# Reading an antibody interface on a DUF4258 protein

The target is a DUF4258 domain-containing protein from Hydrogenothermaceae, and the sequence may cover just one domain. The site spans the end of a helix, neighbouring strands and their loops, mixing hydrophobic and charged side chains.

Target: MELSKHAIKRIEERKLKYQWILETIENPDKVDYISDTEVRYFKKIKSADNKVLKVVVNPERNIIITAYFDRGAKL

Starting antibody Fv: VH: EVQLLESGGGLVQPGGSLRLSCAASGFTLRIYTMSWVRQAPGKGLEWVSAIGNIFGSTYYADSVKGRFTISRDNSKNTLYLQMNSLRDEDTAVYYCAKLFIKTGNPNQDDWGQGTLVTVSS VL: DIQMTQSPSSLSASVGDRVTITCQASQDIEKKLNWYQQRPGKAPKLLIFEASTLYTGVPSRFSGSGSGTDFTFTISSLQPEDIATYYCQQRNNTQYTFGQGTKLEIK

Computed backbone of the complex, before any changes:
């Protein structure tokens, strides 16, 4: 699994932990299957004040597109 | 139509090995977390192993850790369970499952019909 | 591993009865608990997820409640087709541990 240039920038800017991103992909609270090139993983992160982390993946290219806390996500 | 078909069960002596297969159709296996769940005769369900979606991280119950290996072949859309150093207590029907995860899209909890593994002297 | 303890291990009830099964987790699992039905000779079938949400197509006589460590599954009016073994399963981590099961029989 690779990180896109955009995802690396977002992780650094937002002080996200890579462990949170891994946990969100591997044990999500919710998954939205948008297309063959876009899957969205959501998880409530207890150590980040129960904020919902959203991770966007292109499964065909095995790459993480972006990650951020999504204030609008409903779990 | 989603289908999961287990195969590879049979009779084996203690200390022996078997490889179970689960052929998936109607969905792309690597996108989902896949599990093996077993049920000894007359007993309850026991979760055995899982392989994570895209990353393919592997997880095992303590009772099988070090002896069993879950894997998949994405080109064949097939899940495997390599079982080594088999014991009498491993006797069970083994189910392959695509377990439900909450989604805004249509999704199902899907199980195979199971394959029987008998470990006996 | 998170241990799941169901009670009772078996019960016998009449058609129309209210049936209650409990499940206790060895640690806080929030609401990350599923209930499954397994009829004899069949693969398990999901009834309830997130402790209380009915899976698609499941009759409304089935319900679930609880959070943390203590959970309850209820059949409000037992039907003949409800003869099965029922399992709770935790989904708090990737070791999807089941309870030992509750065998339900009709008197």
């Amino acid at each position: 699994m690779e990180l896109s240039k955009h995802a690396i920038k977002r992780i650094e800017e937002r002080k996200l932990k890579y462990q949170w991103i891994l946990e969100t992909i591997e044990n999500p609270d919710k998954v939205d299957y948008i297309s063959d090139t876009e899957v969205r993983y959501f998880k409530k992160i207890k150590s980040a004040d129960n904020k919902v982390l959203k991770v966007v993946v292109n499964p065909e290219r095995n790459i993480i597109i972006t990650a951020y806390f999504d204030r609008g996500a409903k779990l | 139509e989603v289908q999961l078909l287990e195969s590879g069960g049979g009779l084996v002596q203690p200390g022996g090995s078997l490889r179970l297969s689960c052929a998936a159709s109607g969905f792309t296996l690597r996108i989902y977390t896949m599990s093996w769940v077993r049920q000894a005769p007359g007993k309850g369900l026991e979760w055995v192993s899982a392989i994570g979606n895209i990353f393919g991280s592997t997880y095992y119950a303590d009772s099988v850790k070090g002896r069993f290996t879950i894997s998949r072949d994405n080109s064949k859309n097939t899940l495997y369970l390599q079982m080594n150093s088999l014991r009498d207590e491993d006797t069970a029907v083994y189910y392959c499952a695509k377990l439900f995860i909450k989604t805004g899209n249509p999704n199902q909890d899907d199980w195979g019909q199971g394959t029987l593994v008998t470990v006996s002297s | 591993d998170i241990q799941m303890t169901q009670s009772p291990s078996s019960l016998s009830a009449s058609v129309g009865d209210r049936v209650t099964i409990t499940c206790q987790a060895s640690q806080d699992i929030e609401k990350k608990l599923n209930w499954y039905q397994q009829r004899p000779g069949k693969a398990p079938k999901l009834l309830i997820f997130e402790a209380s949400t009915l899976y698609t197509g499941v009759p409304s006589r089935f319900s679930g409640s609880g959070s943390g460590t203590d959970f309850t599954f209820t059949i409000s009016s037992l039907q003949p087709e409800d003869i099965a073994t029922y399992y709770c399963q935790q989904r708090n981590n990737t070791q999807y541990t089941f309870g030992q099961g509750t065998k339900l029989e009709i008197k």

All structures and outcomes here are computed predictions, not measurements. Each candidate is compared with the baseline, meaning the best design so far. Numbering runs sequentially along each chain, without a standard antibody scheme.

## 1. Heavy-chain position 30

In our computational screen, R to L at heavy-chain position 30 is predicted to leave binding about unchanged. This CDR-H1 arginine hydrogen-bonds to the backbone of target P59, which leucine only grazes. That bond looks dispensable, although new heavy-chain bonds to target E26 may compensate. The baseline stays.

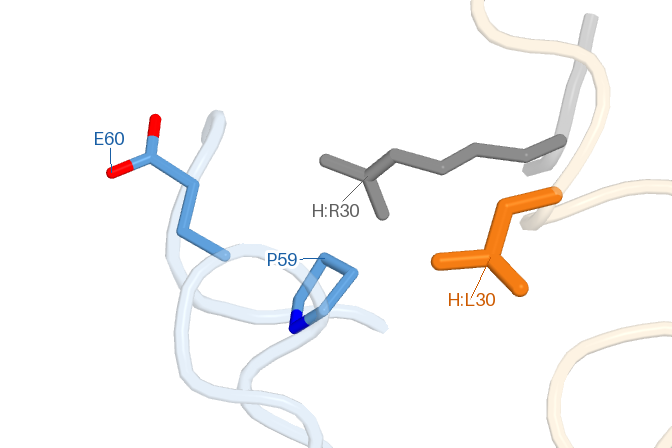
Heavy-chain R to L at position 30 near target P59 and E60, with the old side chain gray, the new one orange and target residues blue. Here and below, any dashes link polar atoms that lie close in one sampled model; a bond that most other predictions lack is treated as absent in the text.

## 2. Light-chain position 96

When Y to N at light-chain position 96 is introduced, predicted binding is essentially unchanged. The CDR-L3 tyrosine just brushes target N27, and the smaller asparagine makes no lasting contact. There seems little to lose here, and the change is not kept.

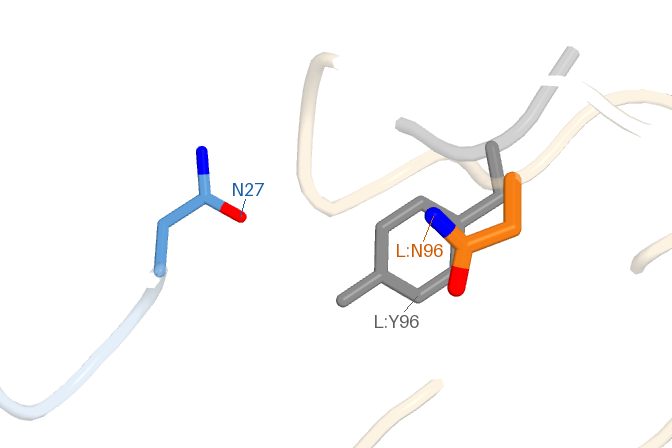
Light-chain Y to N at position 96, with target N27.

## 3. Heavy-chain position 101 and light-chain position 92

There is reason to expect that I to A at heavy-chain position 101, with N to F at light-chain position 92, makes binding weaker. The CDR-H3 isoleucine rests against target P28 and V31, while alanine falls short. Nearby heavy-chain bonds to target V31 and D32 also disappear. Light-chain position 92 keeps its backbone bond to target N27, so lost CDR-H3 packing is the likelier cause, though neither change is tested alone. Both are dropped.

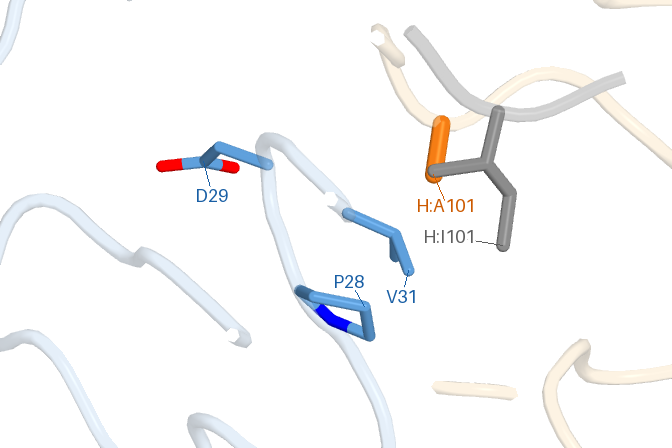
Heavy-chain I to A at position 101, with target P28, D29 and V31.

## 4. Heavy-chain position 30

Should R to S at heavy-chain position 30 be adopted, the target is predicted to be held about as tightly. Serine gives up the bond to target P59 and gains nothing. Together with the leucine result, this suggests a tolerant position. Arginine stays.

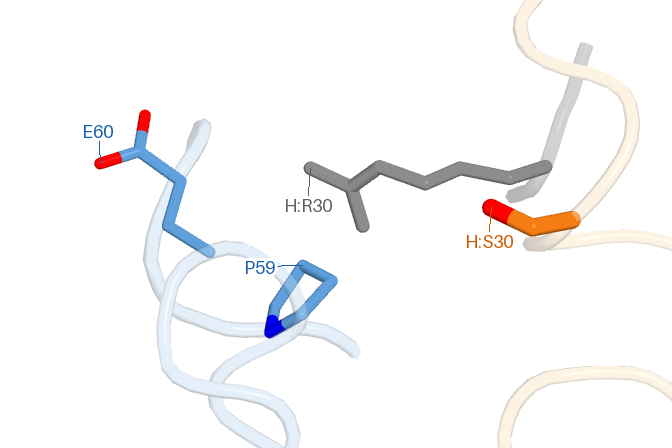
Heavy-chain R to S at position 30, with target P59 and E60.

## 5. Heavy-chain positions 102 and 104

Our screen predicts weaker binding for K to I at heavy-chain position 102 combined with G to L at position 104. Isoleucine preserves the backbone pairing with target V31 but loses lysine's contacts with target K30 and L75. Leucine trades glycine's backbone bond to target D32 for packing against target K30 and D32. Greasy side chains may suit this charged strand poorly, but the two effects cannot be separated. The baseline stays.

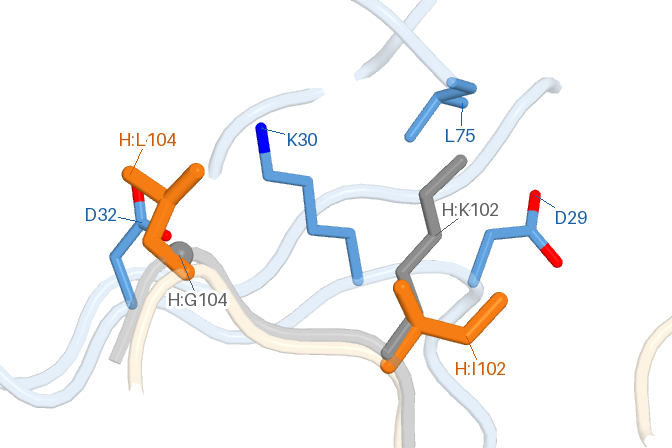
Heavy-chain K to I at position 102 and G to L at position 104, with target D29, K30, D32 and L75.

## 6. Heavy-chain positions 59 and 105

With Y to A at heavy-chain position 59 and N to Y at position 105, modelled binding is essentially unchanged. Alanine removes a CDR-H2 hydrogen bond to target E26. The new CDR-H3 tyrosine lies against target D32 and I34, replacing asparagine's contacts with target Y33, and heavy-chain T103 gains a bond to target D32. A gain could be masking a loss. Neither change is kept.

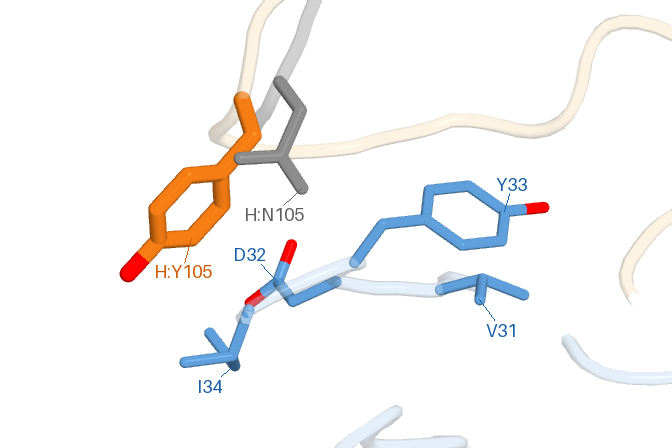
Heavy-chain N to Y at position 105, with target V31, D32, Y33 and I34.

## 7. Heavy-chain position 55

We expect F to Y at heavy-chain position 55 to make binding neither stronger nor weaker. The CDR-H2 phenylalanine sits against target M1, L22, I25 and E26, a largely hydrophobic patch. Tyrosine keeps these contacts except for target I25, so either ring appears to serve. Phenylalanine stays.

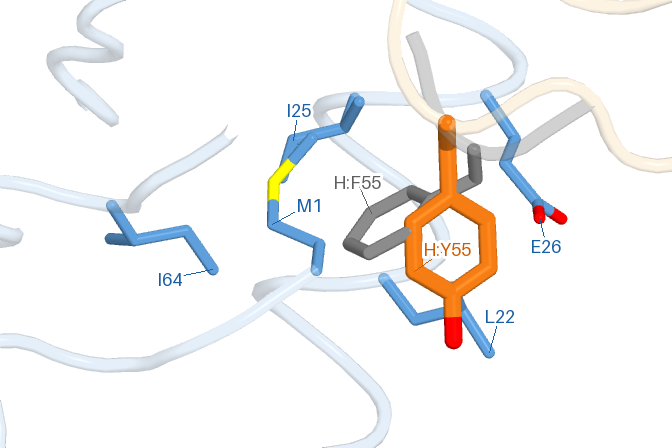
Heavy-chain F to Y at position 55, with target M1, L22, I25, E26 and I64.

## 8. Light-chain position 93

Should N to K at light-chain position 93 be adopted, the modelled hold on the target remains about the same. Both side chains only skim target N27, and the added charge finds no partner. The baseline stays.

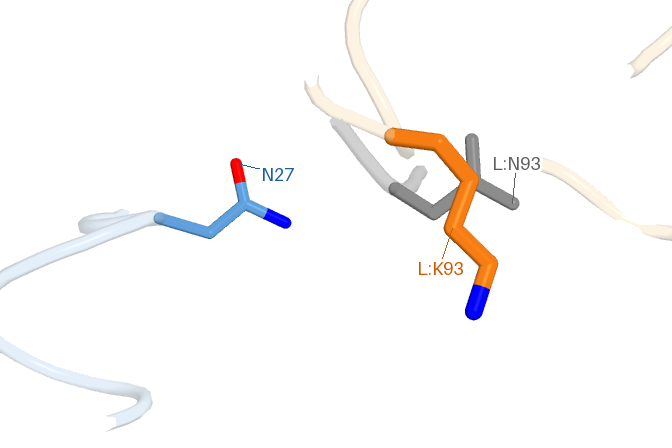
Light-chain N to K at position 93, with target N27.

## 9. Heavy-chain position 31

In our screen, I to R at heavy-chain position 31 is predicted to strengthen binding. Isoleucine leans on target Y33, whereas the longer, positive arginine lies along target P59 and forms a salt bridge with target E60. Heavy-chain T33 and G56 also gain bonds to target E26, but those appear in candidate 1 without benefit, making arginine's own contacts the better explanation. This becomes the baseline.

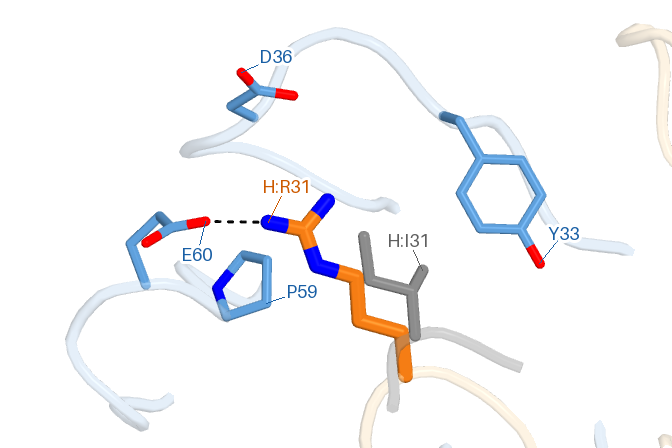
Heavy-chain I to R at position 31, with target Y33, D36, P59 and E60.

## 10. Light-chain position 96

When Y to R at light-chain position 96 is introduced, predicted binding improves. Tyrosine hydrogen-bonds to target N27 in the current baseline, yet arginine makes no persistent contact, so direct contacts do not explain the result. The effect may be indirect: light-chain R91 gains a salt bridge with target D29 and a bond to the backbone of target P28, while heavy-chain G104 pairs with target V31. The change is carried forward.

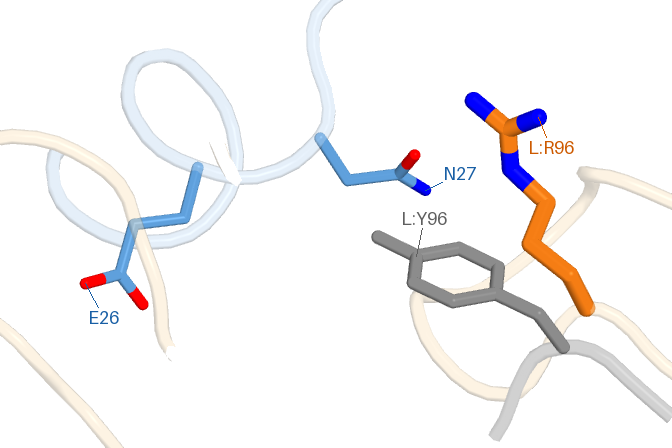
Light-chain Y to R at position 96, with target E26 and N27.

## 11. Heavy-chain position 55

There is reason to expect that F to S at heavy-chain position 55 makes binding weaker. Serine gains a hydrogen bond to target E26 but abandons the ring's packing on target M1 and I25. Heavy-chain R31 also loses its salt bridge. Since tyrosine is tolerated, this patch probably needs a broad nonpolar surface. Phenylalanine stays.

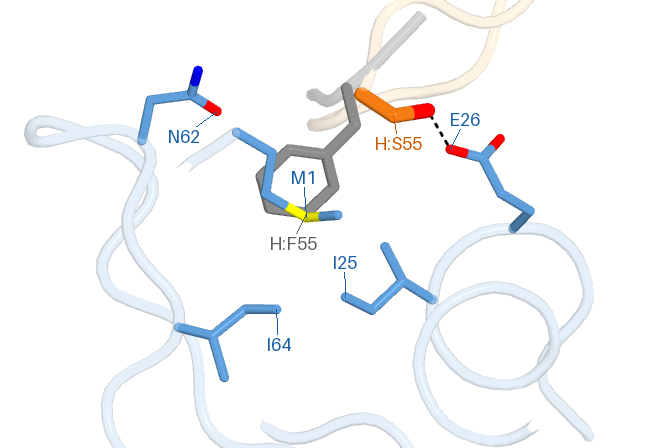
Heavy-chain F to S at position 55, with target M1, I25, E26, N62 and I64.

## 12. Heavy-chain position 59

Should Y to F at heavy-chain position 59 be adopted, the target is predicted to be held more weakly. The ring touches target E26 but lacks the hydroxyl that bonds to it, and heavy-chain R30 and R31 lose their polar contacts too. The hydroxyl seems useful here; its loss in candidate 6 comes on an earlier baseline, with a second change that may compensate. Tyrosine stays.

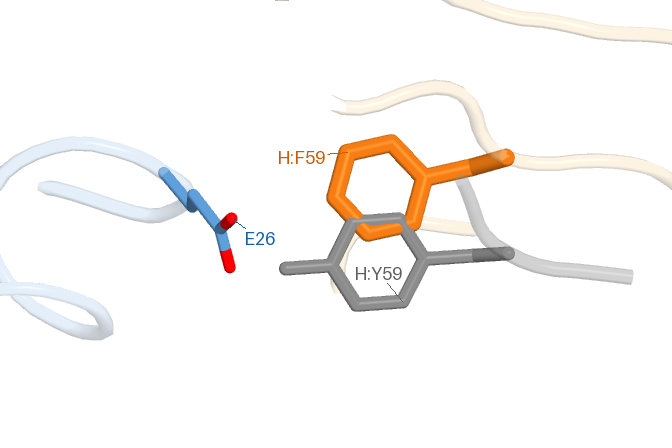
Heavy-chain Y to F at position 59, with target E26.

## 13. Heavy-chain position 101 and light-chain position 32

Our screen predicts weaker binding for I to Y at heavy-chain position 101 together with K to Y at light-chain position 32. The heavy-chain tyrosine extends isoleucine's contact with target P28 to target E26, N27 and V31. In CDR-L1, lysine's salt bridge with target D29 becomes a neutral hydrogen bond and packing, which also removes a like charge near target K43. Losing the bridge may outweigh these gains, but either change could be responsible. Both are dropped.

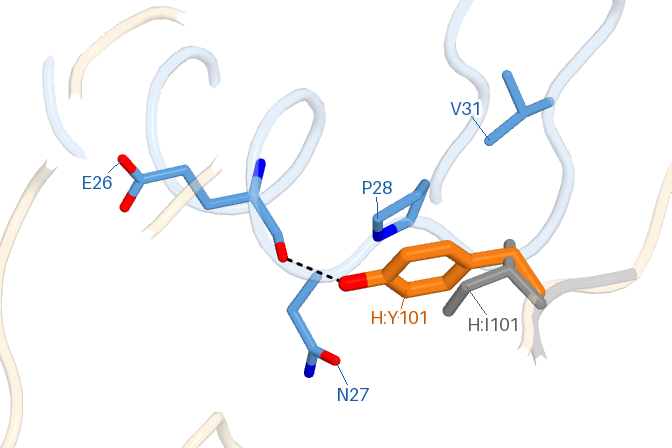
Heavy-chain I to Y at position 101, with target E26, N27, P28 and V31.

## 14. Heavy-chain position 54 and light-chain position 94

With I to L at heavy-chain position 54 and T to V at light-chain position 94, modelled binding improves. In this baseline, the CDR-H2 isoleucine packs only against target P59. Leucine, branching farther from the backbone, also reaches target M1, I25 and Y41. Valine settles against target N27, which threonine hardly meets. Better packing is a plausible cause, though the credit cannot be divided. Both changes enter the baseline.

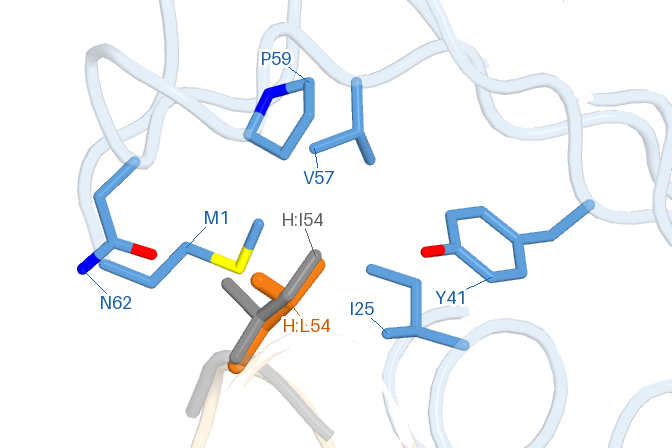
Heavy-chain I to L at position 54, with target M1, I25, Y41, V57, P59 and N62.

## 15. Heavy-chain positions 56 and 103

We expect G to M at heavy-chain position 56, with T to W at position 103, to make binding weaker. Methionine loses glycine's backbone bond to target E26, and tryptophan contacts target K30 instead of threonine's partner, target Y33. Backbone bonds from heavy-chain S57 to target E26 and heavy-chain K102 to target V31 also vanish. Added bulk may displace either loop. The baseline stays.

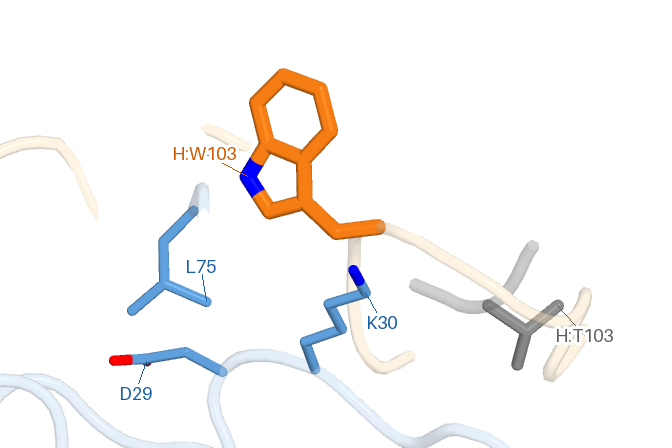
Heavy-chain T to W at position 103, with target D29, K30 and L75 and the old binder laid onto the new pose.

## 16. Heavy-chain position 59

Should Y to T at heavy-chain position 59 be adopted, we predict a weaker hold on the target. Threonine has a hydroxyl but makes no stable contact, presumably being too short to reach target E26. New bonds elsewhere to target V31 and N27 do not make up the difference. Tyrosine stays.

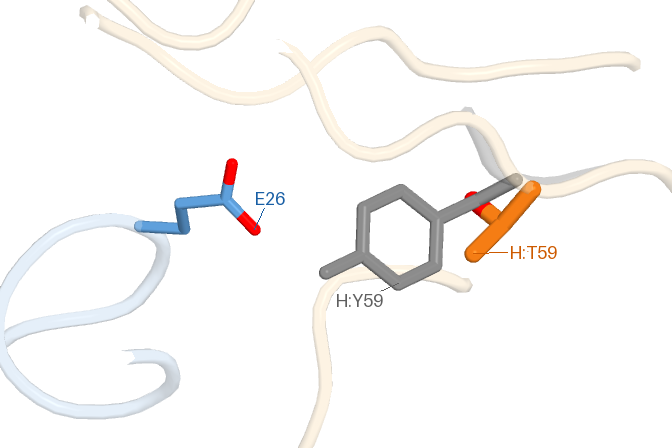
Heavy-chain Y to T at position 59, with target E26.

## 17. Heavy-chain position 54

In our screen, L to T at heavy-chain position 54 is predicted to weaken binding. Smaller, more polar threonine still touches target M1 and I25 but loses target Y41 and P59, while heavy-chain F55 slips off target E26. The patch appears to need leucine's nonpolar reach, and leucine stays.

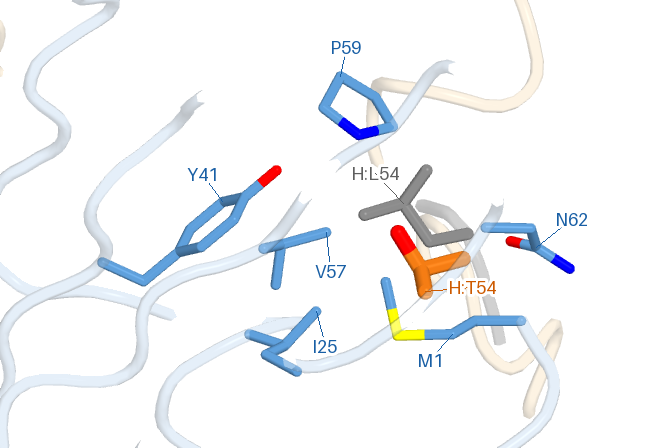
Heavy-chain L to T at position 54, with target M1, I25, Y41, V57, P59 and N62.

## What this target wants

The best design is candidate 14, which carries heavy-chain R31 and L54 and light-chain V94 and R96. Its modelled interface is confident, and it is predicted to bind far better than the starting antibody.

Final Fv: VH: EVQLLESGGGLVQPGGSLRLSCAASGFTLRRYTMSWVRQAPGKGLEWVSAIGNLFGSTYYADSVKGRFTISRDNSKNTLYLQMNSLRDEDTAVYYCAKLFIKTGNPNQDDWGQGTLVTVSS VL: DIQMTQSPSSLSASVGDRVTITCQASQDIEKKLNWYQQRPGKAPKLLIFEASTLYTGVPSRFSGSGSGTDFTFTISSLQPEDIATYYCQQRNNVQRTFGQGTKLEIK

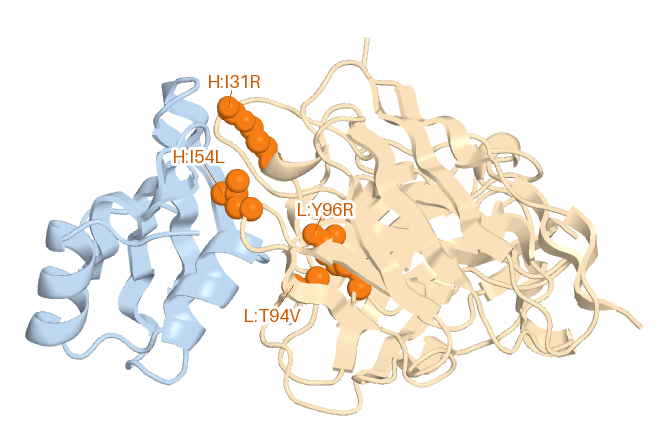
The whole final complex, with the target pale blue, the binder pale orange and side chains that differ from the start as orange spheres.

The predictions favor leucine at heavy-chain position 54 and an aromatic ring at 55, covering the patch around target M1, L22 and I25. Beside it, target E26 takes hydrogen bonds from heavy-chain G56, S57 and Y59, where tyrosine supplies both reach and a hydroxyl.

They also favor positive partners for target acids: heavy-chain R31 for target E60, and light-chain K32 and R91 for target D29. Light-chain R96 seems to help indirectly. On evidence from paired changes, keep heavy-chain I101 against target P28, heavy-chain K102 along the target strand at V31, and light-chain V94 against target N27.

Heavy-chain position 30 and light-chain position 93 look tolerant. Avoid small polar residues on the hydrophobic patch, and be wary of bulk at heavy-chain positions 56, 103 and 104, where larger side chains accompany lost backbone bonds and weaker predicted binding.